Swapping side chains on a minibinder for NirD

The target was NirD, the small subunit of nitrite reductase from Actinomycetes: MTLTADNPTLVDLAWTDVCSLTDLEPEWGEAALLDGRQLAVFRLWDDQVVITSNLDPRTGSAVISRGIVGTRSGCPTVASPLHKESYSLITGECFGNPDLRLQIYLARVVAGRVQVAL

The starting design was a 74-residue minibinder: GKEKEAKLIGQSPEYKKLRKKGREFLKGEYSGDPEKVAKAKEEILKELKKLPQKEQLEQEKKLIYEAYKIILNQ

Structure prediction before any mutation:
Amino acid sequence: MTLTADNPTLVDLAWTDVCSLTDLEPEWGEAALLDGRQLAVFRLWDDQVVITSNLDPRTGSAVISRGIVGTRSGCPTVASPLHKESYSLITGECFGNPDLRLQIYLARVVAGRVQVAL
Amino acid sequence: GKEKEAKLIGQSPEYKKLRKKGREFLKGEYSGDPEKVAKAKEEILKELKKLPQKEQLEQEKKLIYEAYKIILNQ
């Protein structure tokens, strides 16, 4: 780890607190608001947290957090409640449709707190 | 930078009950069971009417209502 006046890594990441990890049920999505932007927050069985846009890439509707969390070939996924499209929670790519991509944001868990960097 | 705070929405007991019904609706659609889907839809509509009427929750209520309106009409 390097801490210098010219090293923007820790200072330039504007981490915003979202919730406690214990506010999330594994394999469930929660919706969150940050400055009018709707986010979808997922806790996986291994306690990793993924934060995405809540907007469905096909329609723009804010419904992703209500989708069904699953797994495809070892990859965590969420299936949109609309049109049953499935998105990788790792890359945001839609399985079977390269034109659709779910926005993934940087997320971390520090001292039991879930945080996002937009 | 500015101190910012995200907020989870839909954390009241009424909303948590609604989410469980919404999950049953989606499971019914996945399984292809039209009676289960119709029953779950009816229950969701009842729970939407029960959402809290407090002024400080009106924005959250609107967002939740619009999401389920879209989901139910897909």
């Amino acid at each position: 780890m390097t801490l210098t006046a010219d090293n923007p890594t820790l200072v330039d990441l504007a981490w915003t607190d979202v919730c406690s990890l214990t506010d999330l049920e594994p394999e469930w999505g929660e919706a969150a608001l940050l400055d009018g932007r709707q986010l979808a927050v997922f806790r996986l069985w291994d306690d990793q947290v993924v934060i995405t846009s809540n907007l469905d890439p096909r329609t723009g509707s804010a419904v992703i957090s209500r989708g069904i969390v699953g797994t495809r070939s070892g990859c965590p996924t969420v299936a949109s409640p609309l049109h049953k499209e499935s998105y990788s929670l790792i890359t945001g790519e839609c399985f079977g449709n390269p034109d659709l991509r779910l926005q993934i944001y940087l997320a971390r868990v520090v001292a039991g707190r879930v945080q996002v960097a937009l | 930078g500015k101190e910012k705070e995200a907020k989870l929405i839909g954390q009241s007991p009424e909303y948590k009950k609604l989410r469980k019904k919404g999950r049953e609706f989606l499971k019914g659609e996945y399984s292809g069971d039209p009676e289960k889907v119709a029953k779950a839809k009816e229950e969701i509509l009842k729970e939407l009417k029960k959402l809290p009427q407090k002024e400080q929750l009106e924005q959250e209520k609107k967002l939740i209502y619009e999401a389920y309106k879209i989901i139910l009409n897909q």

The binder's opening loop ran along a target strand, pairing backbone to backbone with A31 and L33. Its first and third helices covered a neighboring, largely hydrophobic surface that included the target's V63, I68, P81 and L82, with the charged E30 and R66 also in reach. All structures and binding outcomes here were predicted by computer, and none was measured. Each round began from the current lead, the best design up to that point.

Round 1 swapped K to R at position 7, E to R at position 29 and Y to F at position 30. The modelled interface improved. Where tyrosine had made no steady contact, phenylalanine settled against the target's I68 and K84, and its backbone hydrogen-bonded to K84. Binder R29 reached the backbone of target P81, while position 7 kept its strand pairing. The new helix contacts probably helped, though no swap was tested alone. All three were carried forward.

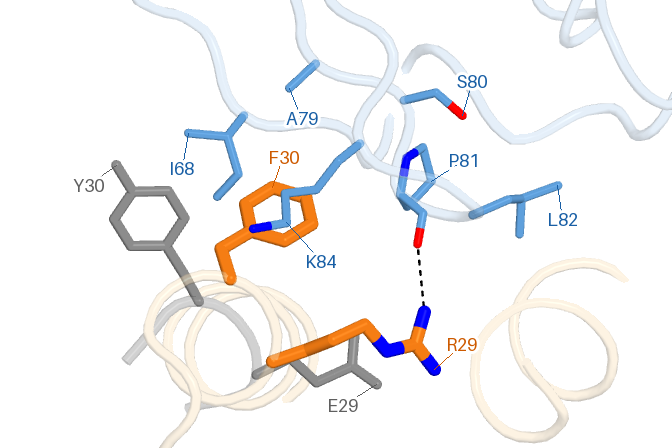
Y to F at position 30 and E to R at position 29, with old side chains in gray, new ones in orange and target residues, including I68, P81 and K84, in blue. These views use one predicted model apiece and draw its polar contacts as dashes; the discussion ignores those that don't recur across predictions.

Round 2 tried K to N at position 2 and K to R at position 61, and outperformed the current lead in silico. Neither position held a steady target contact before or after, so the contacts do not explain the gain. Both swaps stayed.

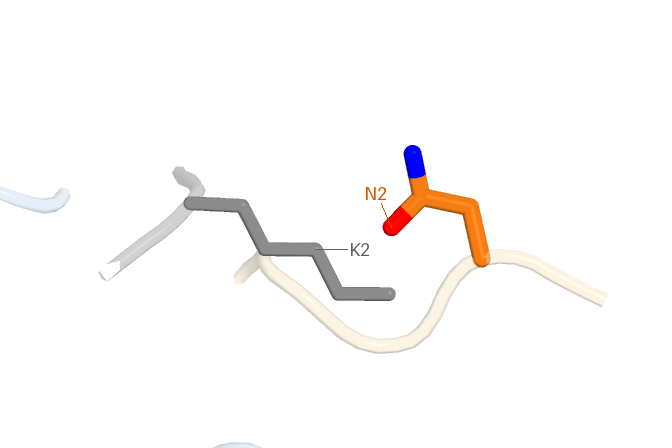
K to N at position 2, with the old binder laid onto the new pose.

In round 3, F to Y at position 30, L to K at position 63 and A to L at position 67 were predicted to diminish binding sharply. Lysine gave up the leucine's contacts with target L33 and Q38, a plausible cost of putting charge on a packing surface. Tyrosine retained the ring's packing, and binder L67 met target V63 and R66, perhaps crowding out binder Y68 and I71, which lost contacts there.

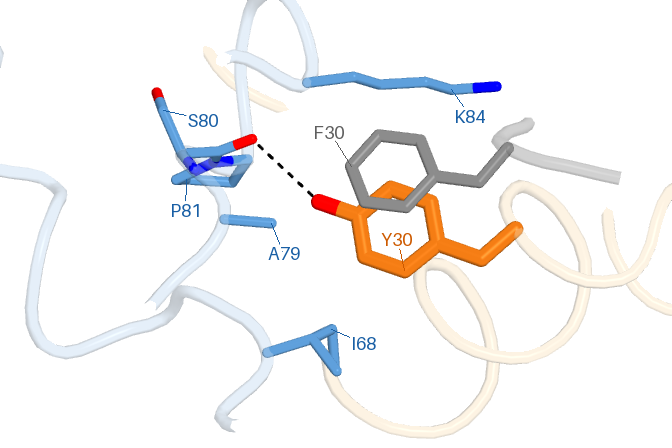
F to Y at position 30, beside target I68, S80 and K84.

Round 4 paired I to A at position 9 with L to M at position 26. The modelled interface deteriorated badly. Both positions kept their partners, so the trouble may have been fit: alanine covers less of target A31 and L33, and methionine is more flexible than leucine against target I68 and P81.

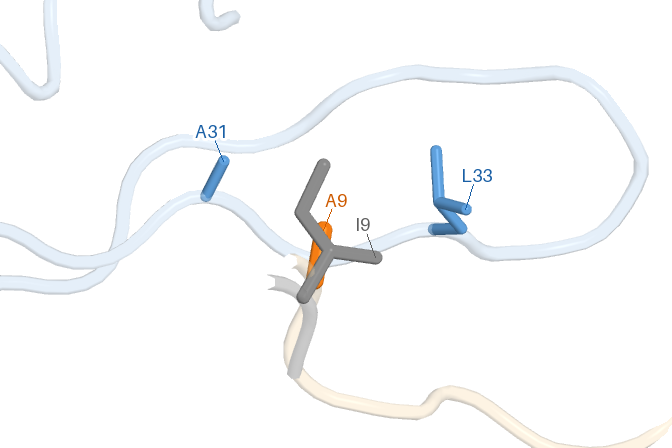
I to A at position 9, beside target A31 and L33.

Round 5 brought I to T at position 9, L to I at position 26 and Q to K at position 74, and underperformed by a wide margin in silico. Most contacts survived, leaving the cause unclear. Threonine kept the backbone bond to target A31, but its hydroxyl may have suited the greasy surface around target L33 poorly.

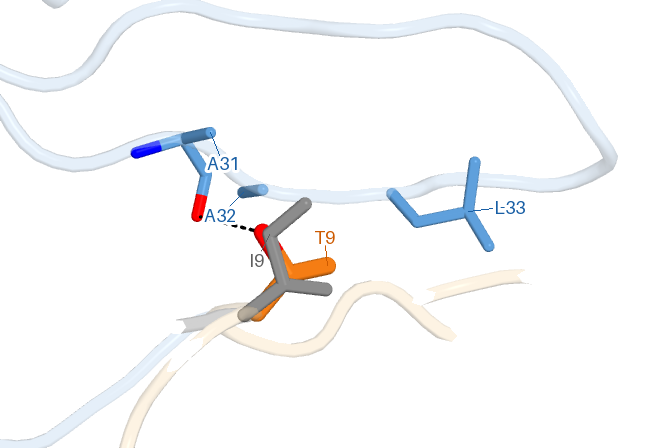
I to T at position 9, near target A31, A32 and L33.

With E to W at position 5 and R to A at position 7, round 6 was predicted to diminish binding. Tryptophan only grazed the target, as glutamate had, and alanine preserved the backbone bond to target L33. Farther away, binder R19 lost a salt bridge to target E25, but nothing local accounted for the decline.

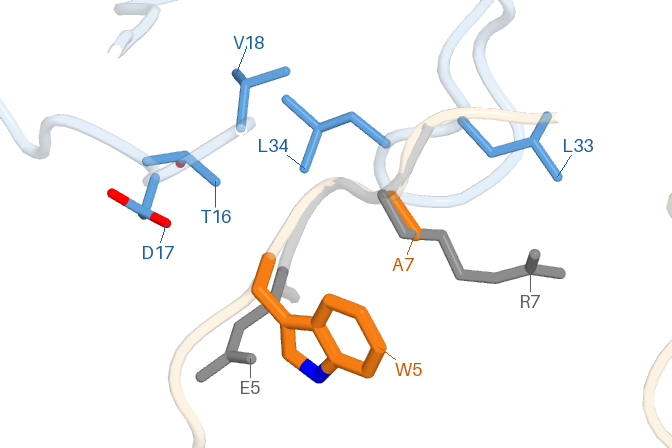
R to A at position 7 and E to W at position 5, near target T16, L33 and L34.

Round 7 combined R to Y at position 7, F to L at position 30 and L to V at position 63. Predicted binding fell steeply. Tyrosine added packing against target L33, but the shorter valine no longer reached that residue, and leucine lost the phenylalanine's hold on target I68 and K84. That patch may need the breadth of an aromatic ring.

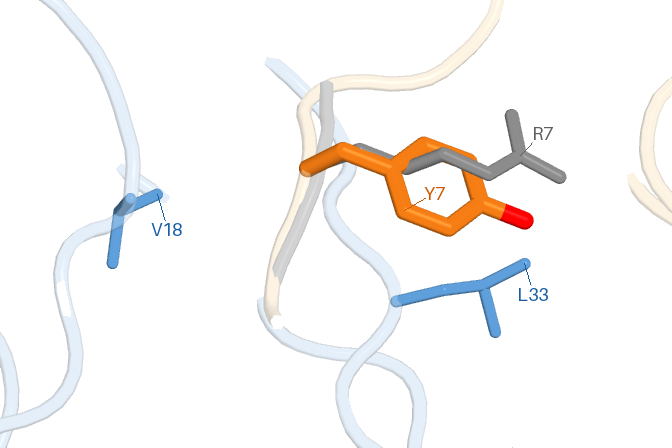
R to Y at position 7, beside target V18 and L33.

Round 8 changed A to I at position 6, L to N at position 8 and I to R at position 9, and fared far worse in silico. The binder could not be placed reliably, so its new contacts are unknown. The old residues had rested on target V18, C19, A31 and L33, a nonpolar stretch likely to suit asparagine and arginine poorly.

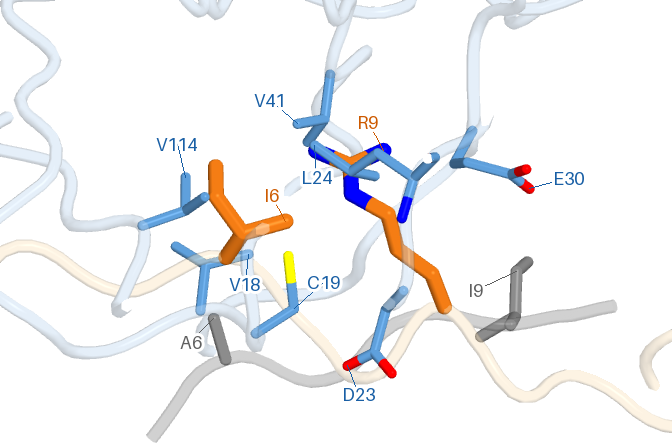
A to I at position 6 and I to R at position 9, laid onto the earlier pose near target V18, C19, D23 and E30.

In round 9 the swaps were A to V at position 6, R to D at position 23 and Y to F at position 68. The modelled interface deteriorated. Valine and phenylalanine kept their predecessors' partners. Aspartate found new contacts but gave up arginine's packing on target W28 and its bond to the E27 backbone. Binder R19 also lost its salt bridges to target E25 and E30, suggesting that this acidic region disfavored added negative charge.

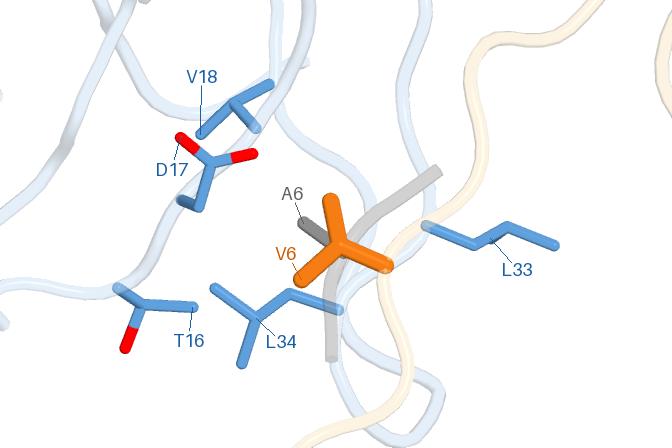
A to V at position 6, near target V18 and L34.

Round 10, R to F at position 7 and K to P at position 27, was predicted to diminish binding greatly. Phenylalanine gained packing on target L33, yet the pose shifted and binder L26 and R29 let go of target P81. Position 27 had no steady contact either way, but proline lacks a backbone amide hydrogen and may have distorted the first helix.

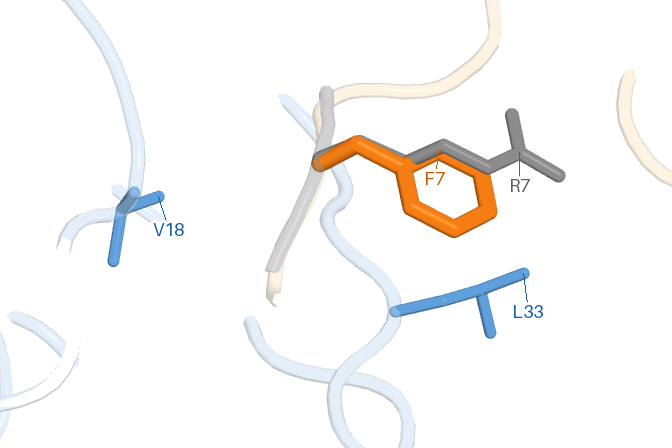
R to F at position 7, beside target V18 and L33.

Round 11 joined A to V at position 6 with I to L at position 71, and underperformed heavily in silico. Valine added a contact with target T16. Isoleucine had spanned target V63, R66 and P81, whereas leucine touched only P81, so the side chain's branching probably mattered even at equal size.

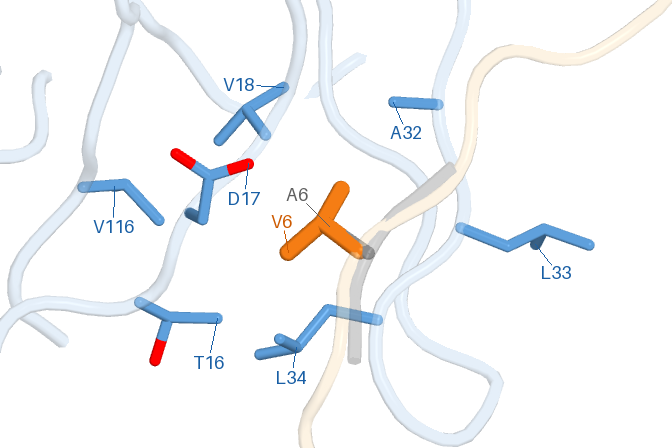
A to V at position 6, among target T16, V18 and L34.

Round 12 made three swaps: L to R at position 8, L to Y at position 63 and Y to E at position 68. The modelled interface became much worse. Arginine formed salt bridges with target D23 and E30, glutamate formed one with target R66, and binder Y63 kept the old partners. Exposed charge pairs compete with water, and these may not have repaid the lost packing on target R66 and L34.

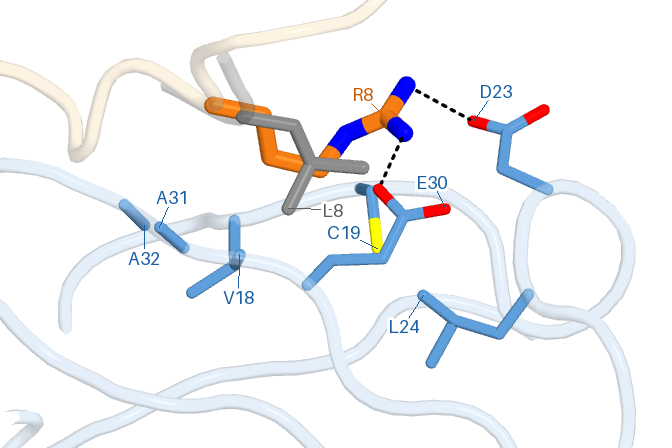
L to R at position 8, near target C19, D23 and E30.

In round 13, E to L at position 5, A to S at position 67 and K to Q at position 69 were predicted to boost binding. Alanine had only brushed the target, but serine both touched and hydrogen-bonded to target R66. Binder R19 also no longer sat close to that arginine, which may have eased repulsion. Positions 5 and 69 remained marginal to the interface. All three swaps entered the current lead.

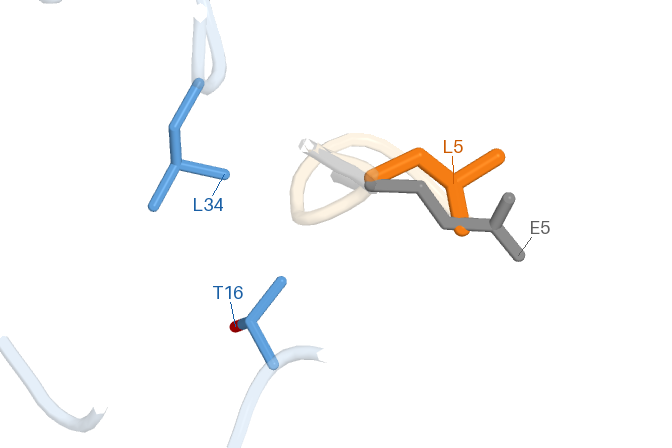
E to L at position 5, near target T16 and L34.

Round 14 tested A to P at position 6, I to L at position 64 and Q to T at position 74. It fell far behind the new lead in silico. Proline lost alanine's packing on target V18 and L34, possibly by constraining the loop. Threonine still met target L82 and leucine made no steady contact, while binder Y15 lost its hold on target R66.

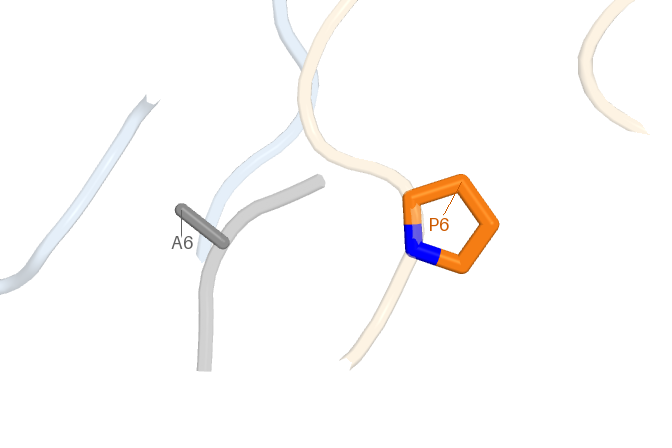
A to P at position 6, with the old binder laid onto the new pose.

After R to Q at position 19, R to W at position 29 and I to V at position 64 in round 15, the modelled interface deteriorated sharply. Tryptophan spread across target P81 through K84, and valine changed little. Glutamine, however, offered only a hydrogen bond to target E30, where arginine had bridged target E25 and E30 and leaned on W28. That loss may have outweighed the new packing.

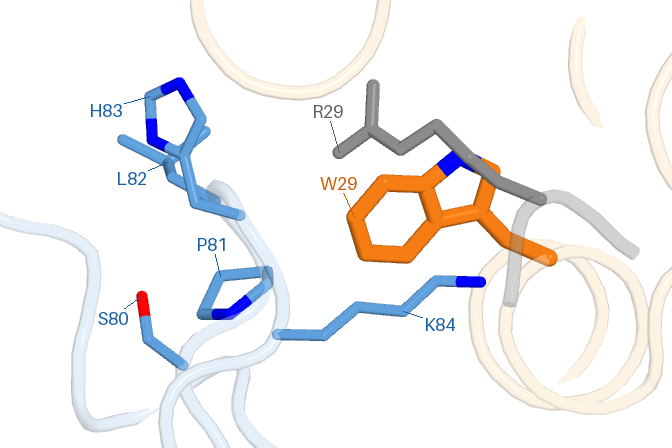
R to W at position 29, beside target P81, L82, H83 and K84.

Round 16 swapped L to F at position 8 and L to P at position 26, and predicted binding dropped severely. No reliable placement emerged. The leucines had touched target C19 and target I68 and P81, respectively. A proline within the helix is a likely cause, though the bulkier ring could have contributed.

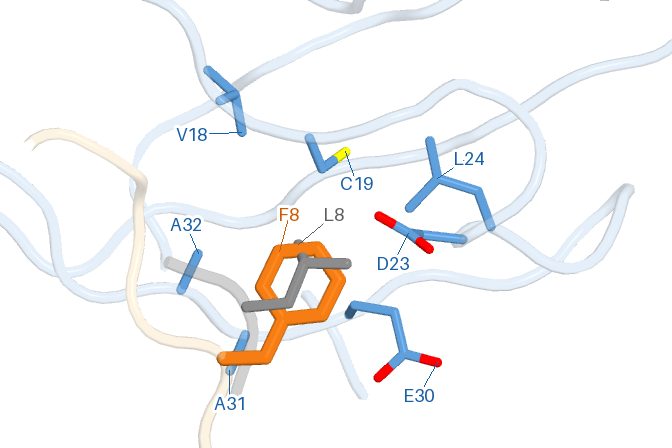
L to F at position 8, near target V18, C19 and D23.

Round 17 introduced E to K at position 3, R to S at position 19 and L to M at position 63. The variant greatly underperformed in silico. None of the new residues made steady contact: serine lost the salt bridges to target E25 and E30, and methionine left target Q38. As in round 15, removing binder R19 accompanied a large decline.

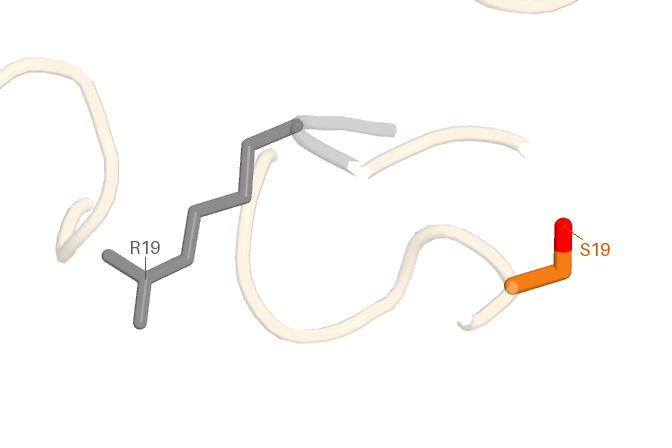
R to S at position 19, with the old binder laid onto the new pose.

Round 18 used E to H at position 3, I to V at position 9 and Q to Y at position 59, which together were predicted to diminish binding. Histidine stayed clear, valine kept isoleucine's partners and tyrosine gained packing on target L33. The cost may have lain elsewhere, as binder Q11 and R23 lost hydrogen bonds to target E30 and the E27 backbone.

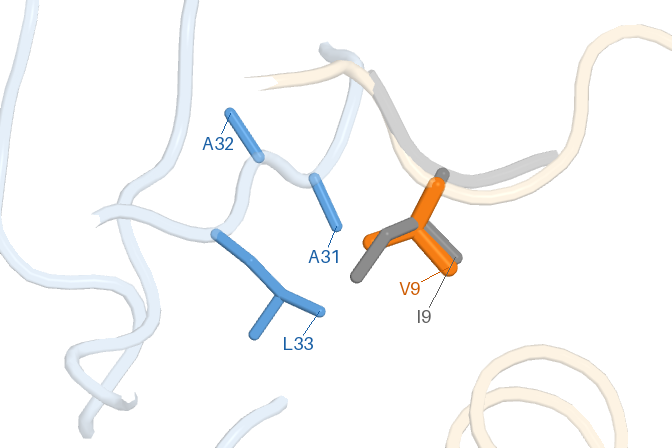
I to V at position 9, beside target A31, A32 and L33.

The best design came from round 13 and carried the swaps of rounds 1, 2 and 13. It far outperformed the starting design in silico.

Its sequence was: GNEKLARLIGQSPEYKKLRKKGREFLKGRFSGDPEKVAKAKEEILKELKKLPQKEQLEQERKLIYESYQIILNQ

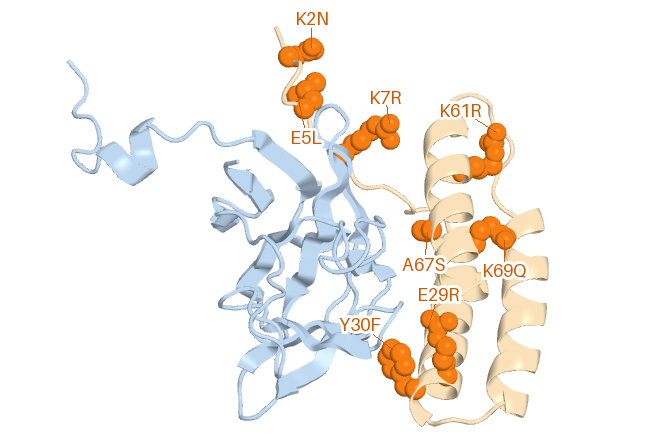
The final complex, with the target in pale blue, the binder in pale orange and side chains that differ from the start as orange spheres.

For this target, the predictions favor a loop that pairs its backbone with target A31 and L33 through binder positions 9 and 7, with a small residue at 6, leucine at 8 and isoleucine at 9. On the first helix they favor arginines at 19 and 23 facing the acidic region around target W28, leucine at 26 and an aromatic ring at 30 against target I68, and arginine at 29 reaching the target P81 backbone. On the third helix they favor leucine at 63, isoleucine at 70 against target L82, and a small hydrogen-bonding residue at 67, a ring at 68 and isoleucine at 71 around target R66. Because swaps came in groups, these preferences are inferences. The predictions argue against prolines in the contacting loop or first helix, smaller or polar residues at 9, removing the positive charge at 19, and trading hydrophobic packing for new salt bridges.